Designing a minibinder for a YrhA family protein

The target is a YrhA family protein from Gammaproteobacteria, possibly a single domain of it.

Target sequence: MINDLIGKIRVTANRWGEVLEPEASKVELQGFTEKFKTKFGLEVPIQYEIFLKLVNGLEFNGLIIYGTKNSDNDPDASMLDIFEMNKIFNDSLMFNRLNVIAIGEDSSGLITYDKDTKKFQYRDRIGLDRVEQFSSFDEMLSVEIEKVI

Starting binder sequence: SAERRRERLRARLQNIKEVLEKRAEELSPEDREEMMAKLDDMMEEVENAPNPNGDLYKKVQKLTEELHERLKRSQ

Here is the predicted structure of the unmutated complex.
């Protein structure tokens, strides 16, 4: 369950003196839902929205899951804003042709949401080849968190 | 923090380096030399940046894309 996974990360992060991002506010989520639909043409996946209500973006041990905005603690240098990151990635014709939304990343790969199949994918960073596919956000997040916890 | 961002960028550059080294034979000698020089330059830029940010990330991402395009051309 996402709450339990985030709780484990929070305990570990606190042990190292780190604090996770706060939850997205109701106002932020309302604006986010509209912008997501406008920019990507899809509804926000429900489990991703639930995640944002717990932590608005996650950065832990090299795993990054994007949120509605860059970190309040480091807004100019943070790489958490899903819209900014997708603008950067879509500058590439290679990425753009995939018809995906970048949801997160680690040092070796990207986490994408396939606009056609609505499945989550882990992709090799260099070739963007699909390495693994998940039926839900929660399934994807569980696997990715286990790699870094 | 700036050091965590630097560590992430460093890890991404290490991934690019590993791919370049493992697939070097798929590239022309010219492409290999150019990519290694660009990688070295970017590694230096990441280490010297006082506050690594989104602009630096964008540069590293473009380097990733360039390596892929050069590998794709060789196939």
């Amino acid at each position: 369950m996402i709450n339990d996974l985030i709780g484990k990360i929070r305990v570990t992060a606190n042990r190292w003196g780190e604090v996770l991002e706060p939850e997205a506010s109701k106002v932020e989520l309302q604006g986010f839902t509209e912008k997501f639909k406008t920019k990507f043409g899809l509804e926000v996946p429900i489990q991703y929205e639930i995640f944002l209500k717990l932590v608005n973006g996650l950065e832990f041990n090299g795993l990054i899951i994007y949120g509605t905005k860059n970190s309040d603690n480091d807004p100019d240098a943070s790489m958490l804003d899903i819209f900014e990151m997708n603008k950067i990635f879509n500058d590439s014709l290679m990425f753009n042709r995939l018809n995906v939304i970048a949801i997160g990343e680690d040092s070796s790969g990207l986490i994408t949401y396939d606009k056609d199949t609505k499945k989550f994918q882990y992709r090799d960073r260099i070739g963007l080849d699909r390495v693994e596919q998940f039926s839900s956000f929660d399934e994807m997040l569980s696997v990715e968190i286990e790699k870094v916890i | 923090s700036a050091e965590r961002r630097r560590e992430r960028l460093r890890a991404r550059l290490q991934n690019i380096k590993e791919v370049l080294e493992k697939r070097a034979e798929e590239l022309s000698p010219e492409d290999r030399e150019e990519m290694m020089a660009k990688l070295d330059d970017m590694m230096e830029e990441v280490e010297n940046a006082p506050n690594p940010n989104g602009d630096l990330y964008k540069k590293v991402q473009k380097l990733t894309e360039e390596l892929h395009e050069r590998l794709k051309r060789s196939q």

Nothing here is measured in a lab: every structure and every outcome is a computed prediction.

1. Is predicted binding worse or better with E65->L? Neither; it is about level with the parent, the best design so far. In the binder's third helix, E65 rests against target S92, and leucine also reaches target F89. Other contacts come and go, including a lost hydrogen bond from binder R5 to the backbone of target A77, so gains and losses may cancel. The edit is dropped.

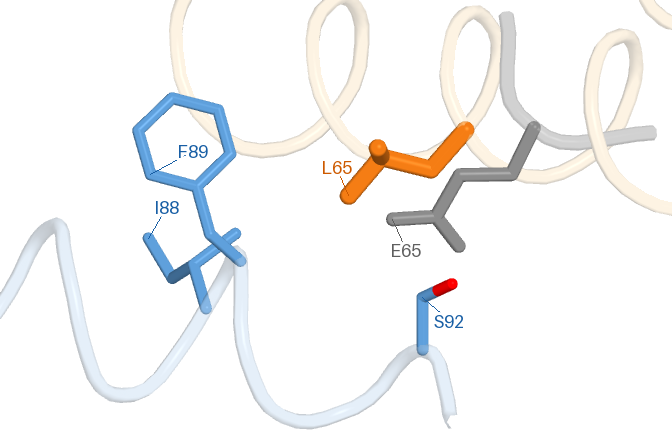
E65->L beside target I88, F89 and S92, with the old side chain gray, the new one orange and the target's residues blue. These views use one predicted model apiece and draw its polar contacts as dashes; some don't hold up in repeat predictions, and the text doesn't count them.

2. Could you tell me whether T64->S improves predicted affinity? Yes, it does. Binder T64, in the third helix, lies against target R125 and I126, whereas serine, a methyl group smaller, only grazes them. Less contact does not readily explain a gain, though the smaller side chain may let the helix settle more comfortably. This design becomes the parent.

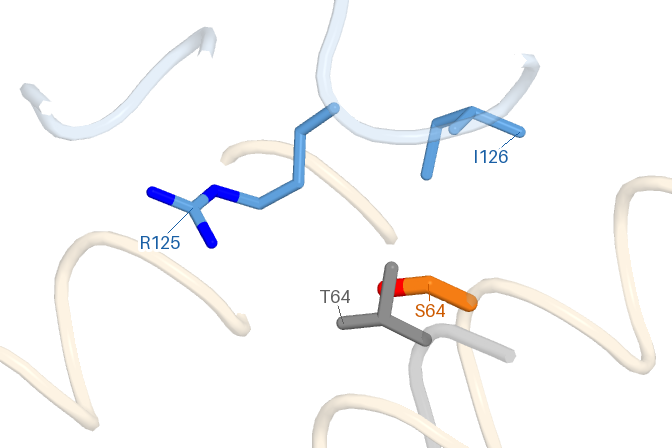
T64->S beside target R125 and I126.

3. What is the expected affinity change for R8->F with N15->Q? A decrease. Both sit in the binder's first helix, where R8 lies along target E59 and I64 and forms a salt bridge with E59, while N15 brushes target S107, S108, R125 and I126. The variant cannot be placed reliably, so its contacts are unknown. Phenylalanine cannot make the salt bridge, a plausible cost, but glutamine may contribute too. Neither edit is kept.

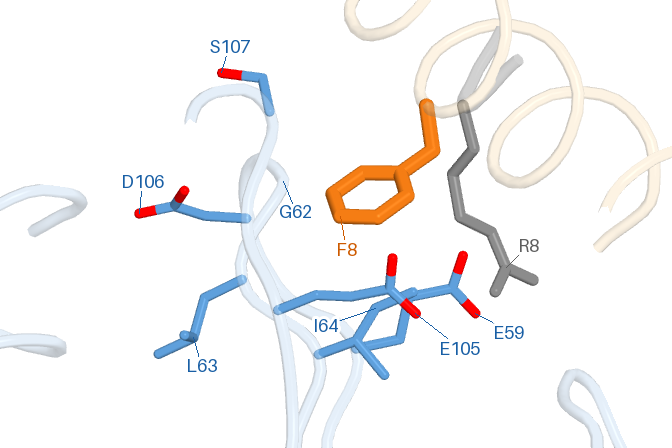
R8->F amid target E59, I64, E105 and their neighbors.

4. In which direction do Q61->H and H68->F push predicted binding? Downward. In the parent's third helix, Q61 touches target F89 and hydrogen-bonds to its backbone, and H68 nestles against target M94, I126 and G127. The edits put a ring in place of a flexible amide and remove the polar nitrogens at 68. With no trustworthy model of the new complex, either could be responsible. The parent stays.

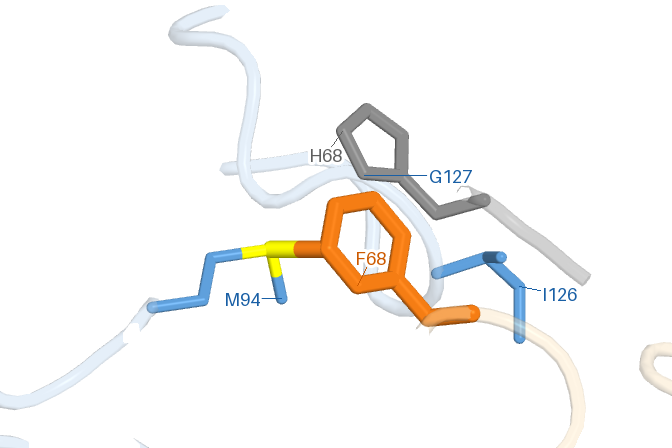
H68->F beside target M94, I126 and G127.

5. So if I introduce R4->A, R8->Q and Q61->E, does predicted binding go down? Yes, it drops. Binder R4 and R8, in the first helix, form salt bridges with target E18 and E59. The edits remove both positive charges and add a negative one beside target F89. The variant's position is uncertain, but such a shift in charge probably suits this acidic surface poorly. All three are discarded.

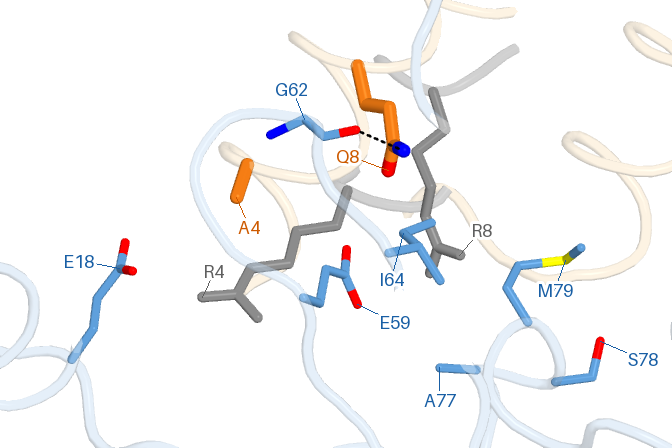
R8->Q and R4->A near target E18, E59, I64 and M79.

6. What is the likely effect of S1->K, R8->K and I16->V? Likely a loss in binding. In the parent, the backbone of S1 hydrogen-bonds to target D74, and I16, in the first helix, touches target I126. Valine has less reach, and lysine at 8 keeps the charge but lacks arginine's broad hydrogen-bonding group. No dependable binding geometry emerges to separate these effects, and the parent stands.

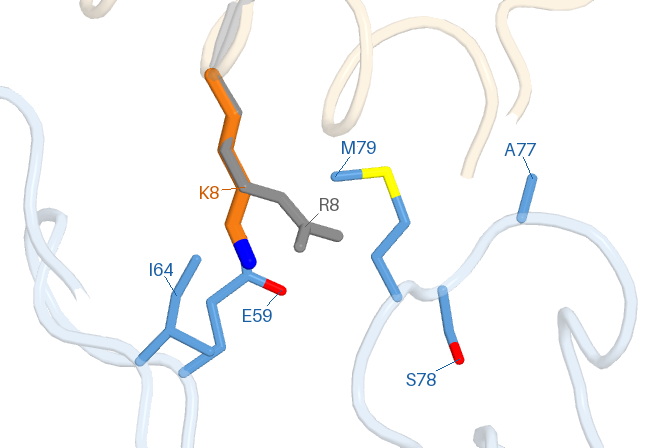
R8->K near target E59, I64 and M79, with the variant overlaid on the parent's pose.

7. Is predicted binding worse or better with A11->M and N15->D? Much worse. Binder A11, in the first helix, just reaches target S107, and N15 skims the same loop. Methionine may be too bulky there, and aspartate brings negative charge near target E105 and D106. Both ideas are inferences, since the variant has no reliable placement. Neither edit survives.

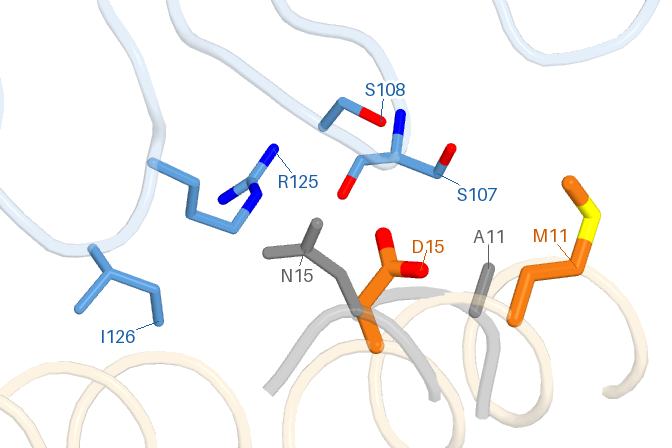
N15->D and A11->M beside target S107, S108, R125 and I126.

8. Could you tell me whether R4->A with A11->I improves predicted affinity? No, it falls sharply. Alanine gives up binder R4's salt bridge with target E18, while isoleucine puts a branched side chain next to target S107. The model cannot settle on a complex. Enlarging binder position 11 again accompanies a large loss, though the missing charge may share the blame. The parent is retained.

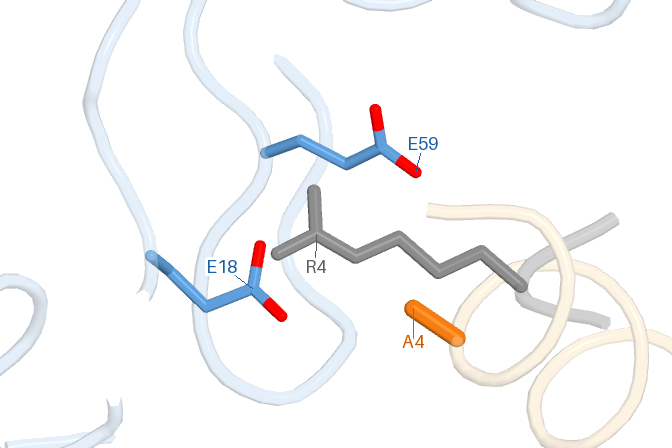
R4->A near target E18 and E59.

9. What is the expected affinity change for Q61->I with L71->F? A large increase. Isoleucine gives up the hydrogen bond to the backbone of target F89 but keeps a nonpolar contact with that residue. Further along the binder's third helix, L71 has no lasting contact, whereas phenylalanine reaches target I126. Binder R12 and N15 also gain contact with target D106 and S108, although R8 loses its bridge to target E59. Better hydrophobic matching is a reasonable explanation, but the credit cannot be divided. Both edits enter the parent.

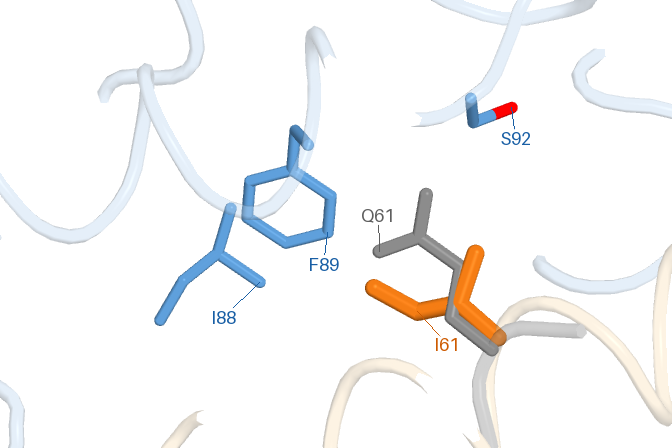
Q61->I beside target I88, F89 and S92.

10. In which direction do A11->R, N53->F and Y57->F push predicted binding? Steeply downward. Binder Y57, in the third helix, hydrogen-bonds to target E105 and R125 and touches M85 and F89. Without the hydroxyl, both bonds vanish and the ring lies against target M79 and M85. Binder F53, in a loop, meets target M79 more fully than asparagine does, while R11 only brushes the target, and binder R4 loses its bridge to target E18. The missing hydroxyl and the bulk at 11 are both suspects. Nothing is carried forward.

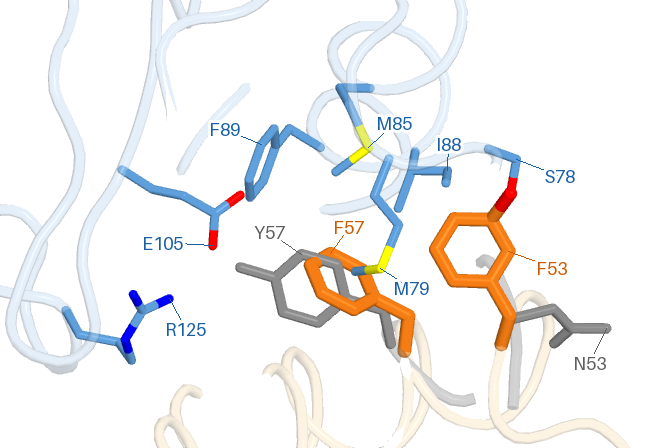
Y57->F and N53->F near target M79, M85, F89, E105 and R125.

11. So if I introduce S74->N, does predicted binding go down? No, it holds about steady. Binder position 74, at the end of the third helix, makes no persistent contact with either side chain, which fits the result. Elsewhere, binder R4 gains contact with target E59 and binder F71 slips off target I126, with little net effect. The parent keeps its serine.

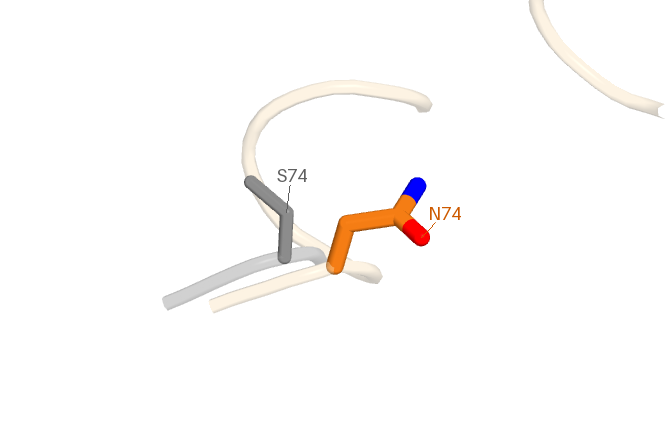
S74->N, with no target residue close enough to be drawn.

12. What is the likely effect of N15->S with M42->L? Likely a loss in binding. Binder N15 touches target S107 and S108 and hydrogen-bonds to S108, whereas serine bonds to the backbone of S107. Position 42, in the binder's second helix, stays off the interface. Meanwhile binder R5 gains a salt bridge with target D76, but R8 loses the parent's bridge to target E105 and its bond to the backbone of target M79. That rearrangement may be the cost, though neither edit can be singled out. Both are set aside.

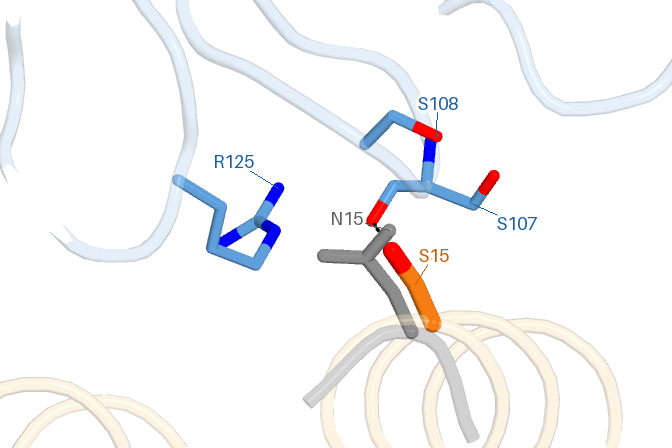
N15->S beside target S107, S108 and R125.

13. Is predicted binding worse or better with S1->P, V19->R and H68->Y? Far worse. Locally, little looks amiss: proline touches target D74, arginine in the first helix keeps V19's contact with target I126 and adds a salt bridge to D124, and tyrosine keeps H68's neighbors. However, binder R8 again leaves target E105 and M79, this time for E59. The larger side chains may shift the binder enough to outweigh the new bridges. The parent is unchanged.

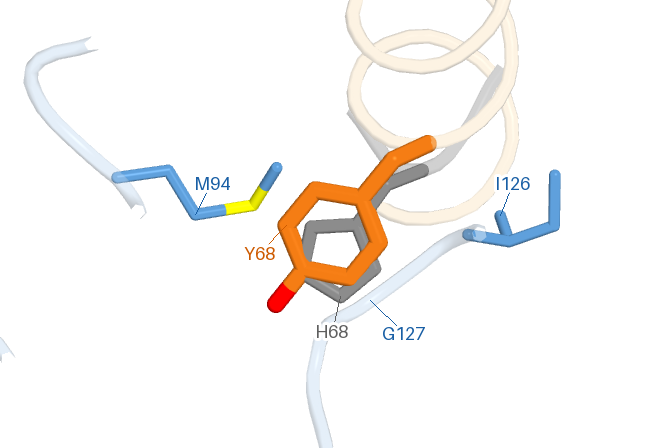
H68->Y beside target M94, I126 and G127.

14. Could you tell me whether R8->Q with I61->E improves predicted affinity? No, it drops a long way. Glutamine hydrogen-bonds to target E59 and still touches I64, but loses arginine's links to target E105 and M79. Glutamate bridges to target R125, yet places a charge against the nonpolar F89. Binder R12 and Y57 also lose close contact with target E105. Both edits also appear in round 5's loss, so their effects remain entangled. Neither is adopted.

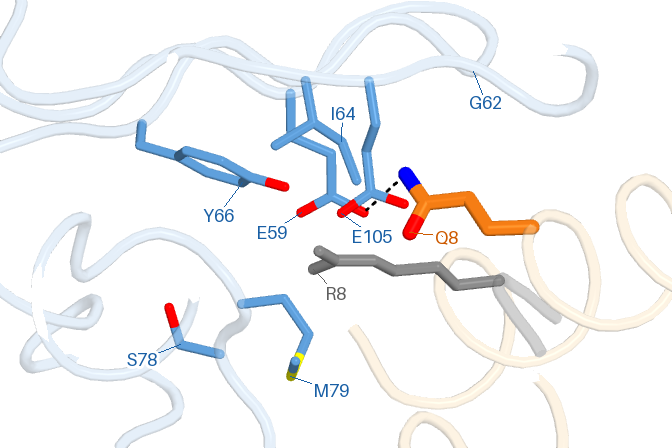
R8->Q amid target E59, I64, M79, E105 and their neighbors.

15. What is the expected affinity change for R12->N, N15->S and K17->R, all in the first helix? An increase. Binder R12 forms a salt bridge with target E105 but also sits near the like charge of target R125. Asparagine gives up the bridge and removes that repulsion while still touching R125. Binder S15 hydrogen-bonds to both target S108 and the backbone of S107, and position 17 stays clear of the target. Relief of repulsion may help, though no edit is isolated. N15->S is also part of round 12's loss, so its value may depend on its companions. All three join the parent.

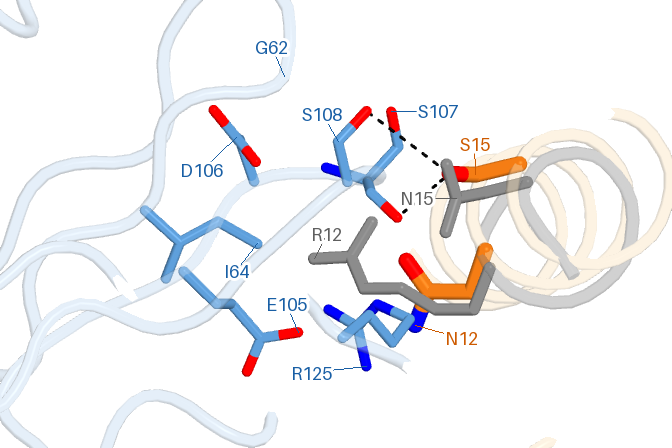
R12->N and N15->S near target E105, S107, S108 and R125.

16. In which direction does R4->K push predicted binding? Nowhere; it stays about put. In this parent, R4 forms a salt bridge with target E59, and lysine pairs with target E18 instead. With two acidic partners within reach, either positive side chain seems to serve. The parent keeps arginine.

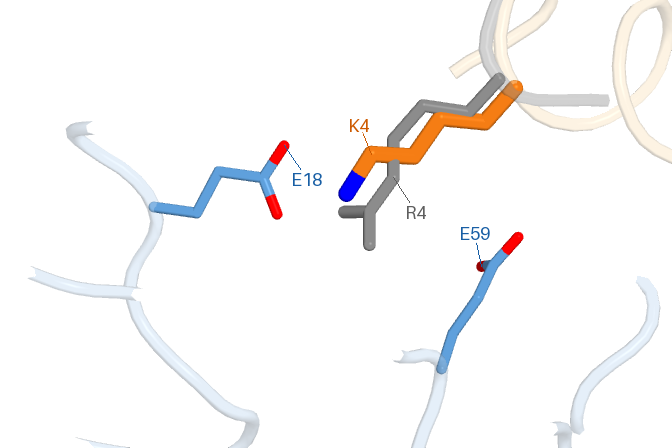
R4->K near target E18 and E59.

17. So if I introduce L67->D, does predicted binding go down? Yes, it drops. Binder position 67, in the third helix, only grazes target I126 with either side chain, but with aspartate, binder F71 loses its contact with I126. A charged residue with a weak preference for helices may unsettle this nonpolar patch. The edit is rejected.

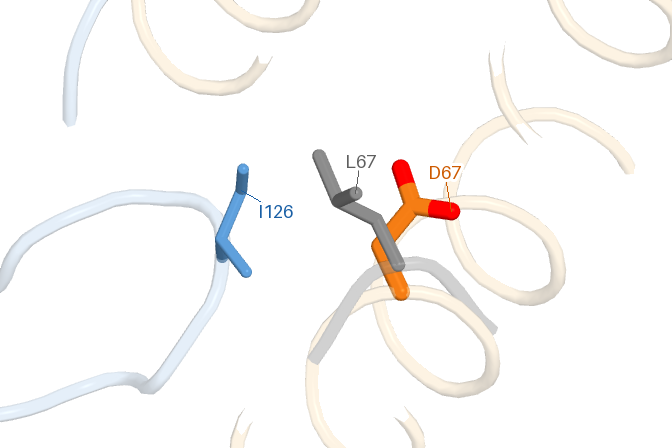
L67->D beside target I126.

The best design is that of round 15, carrying R12->N, N15->S, K17->R, Q61->I, T64->S and L71->F. It is predicted to bind far better than the starting design, and its interface is modelled with confidence.

Final binder sequence: SAERRRERLRANLQSIREVLEKRAEELSPEDREEMMAKLDDMMEEVENAPNPNGDLYKKVIKLSEELHERFKRSQ

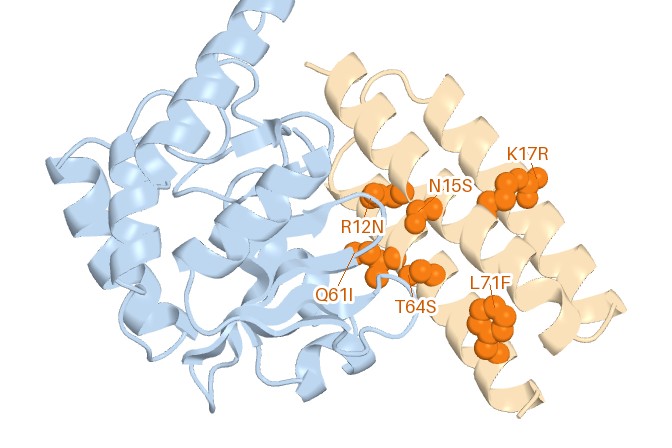
The whole final complex, with the target pale blue, the binder pale orange and the side chains that differ from the start as orange spheres.

The predictions favor a binder whose first helix begins with positive charges facing the target's acids. Arginine or lysine serves at binder position 4, near target E18 and E59, and binder R5 pairs with target D74. Arginine is favored at 8, where it links target E105 and the backbone of M79. Further along, the best design has smaller, neutral residues: alanine at 11, asparagine at 12 beside target R125, and serine at 15 bonding to target S107 and S108.

On the third helix, the predictions favor tyrosine at 57, whose hydroxyl reaches target E105 and R125, isoleucine at 61 against target F89, and serine over threonine at 64. Target I126 is surrounded by binder I16, V19, H68 and F71, with L67 nearby, making a largely nonpolar cluster worth preserving.

The predictions disfavor replacing binder R8, enlarging A11, putting a larger ring at 68, or placing an acid at 61 or 67. Only the last of these, aspartate at 67, is tested alone, so the others are cautions drawn from combined edits. An extra salt bridge does not guarantee better predicted binding, particularly when established contacts are lost along the way.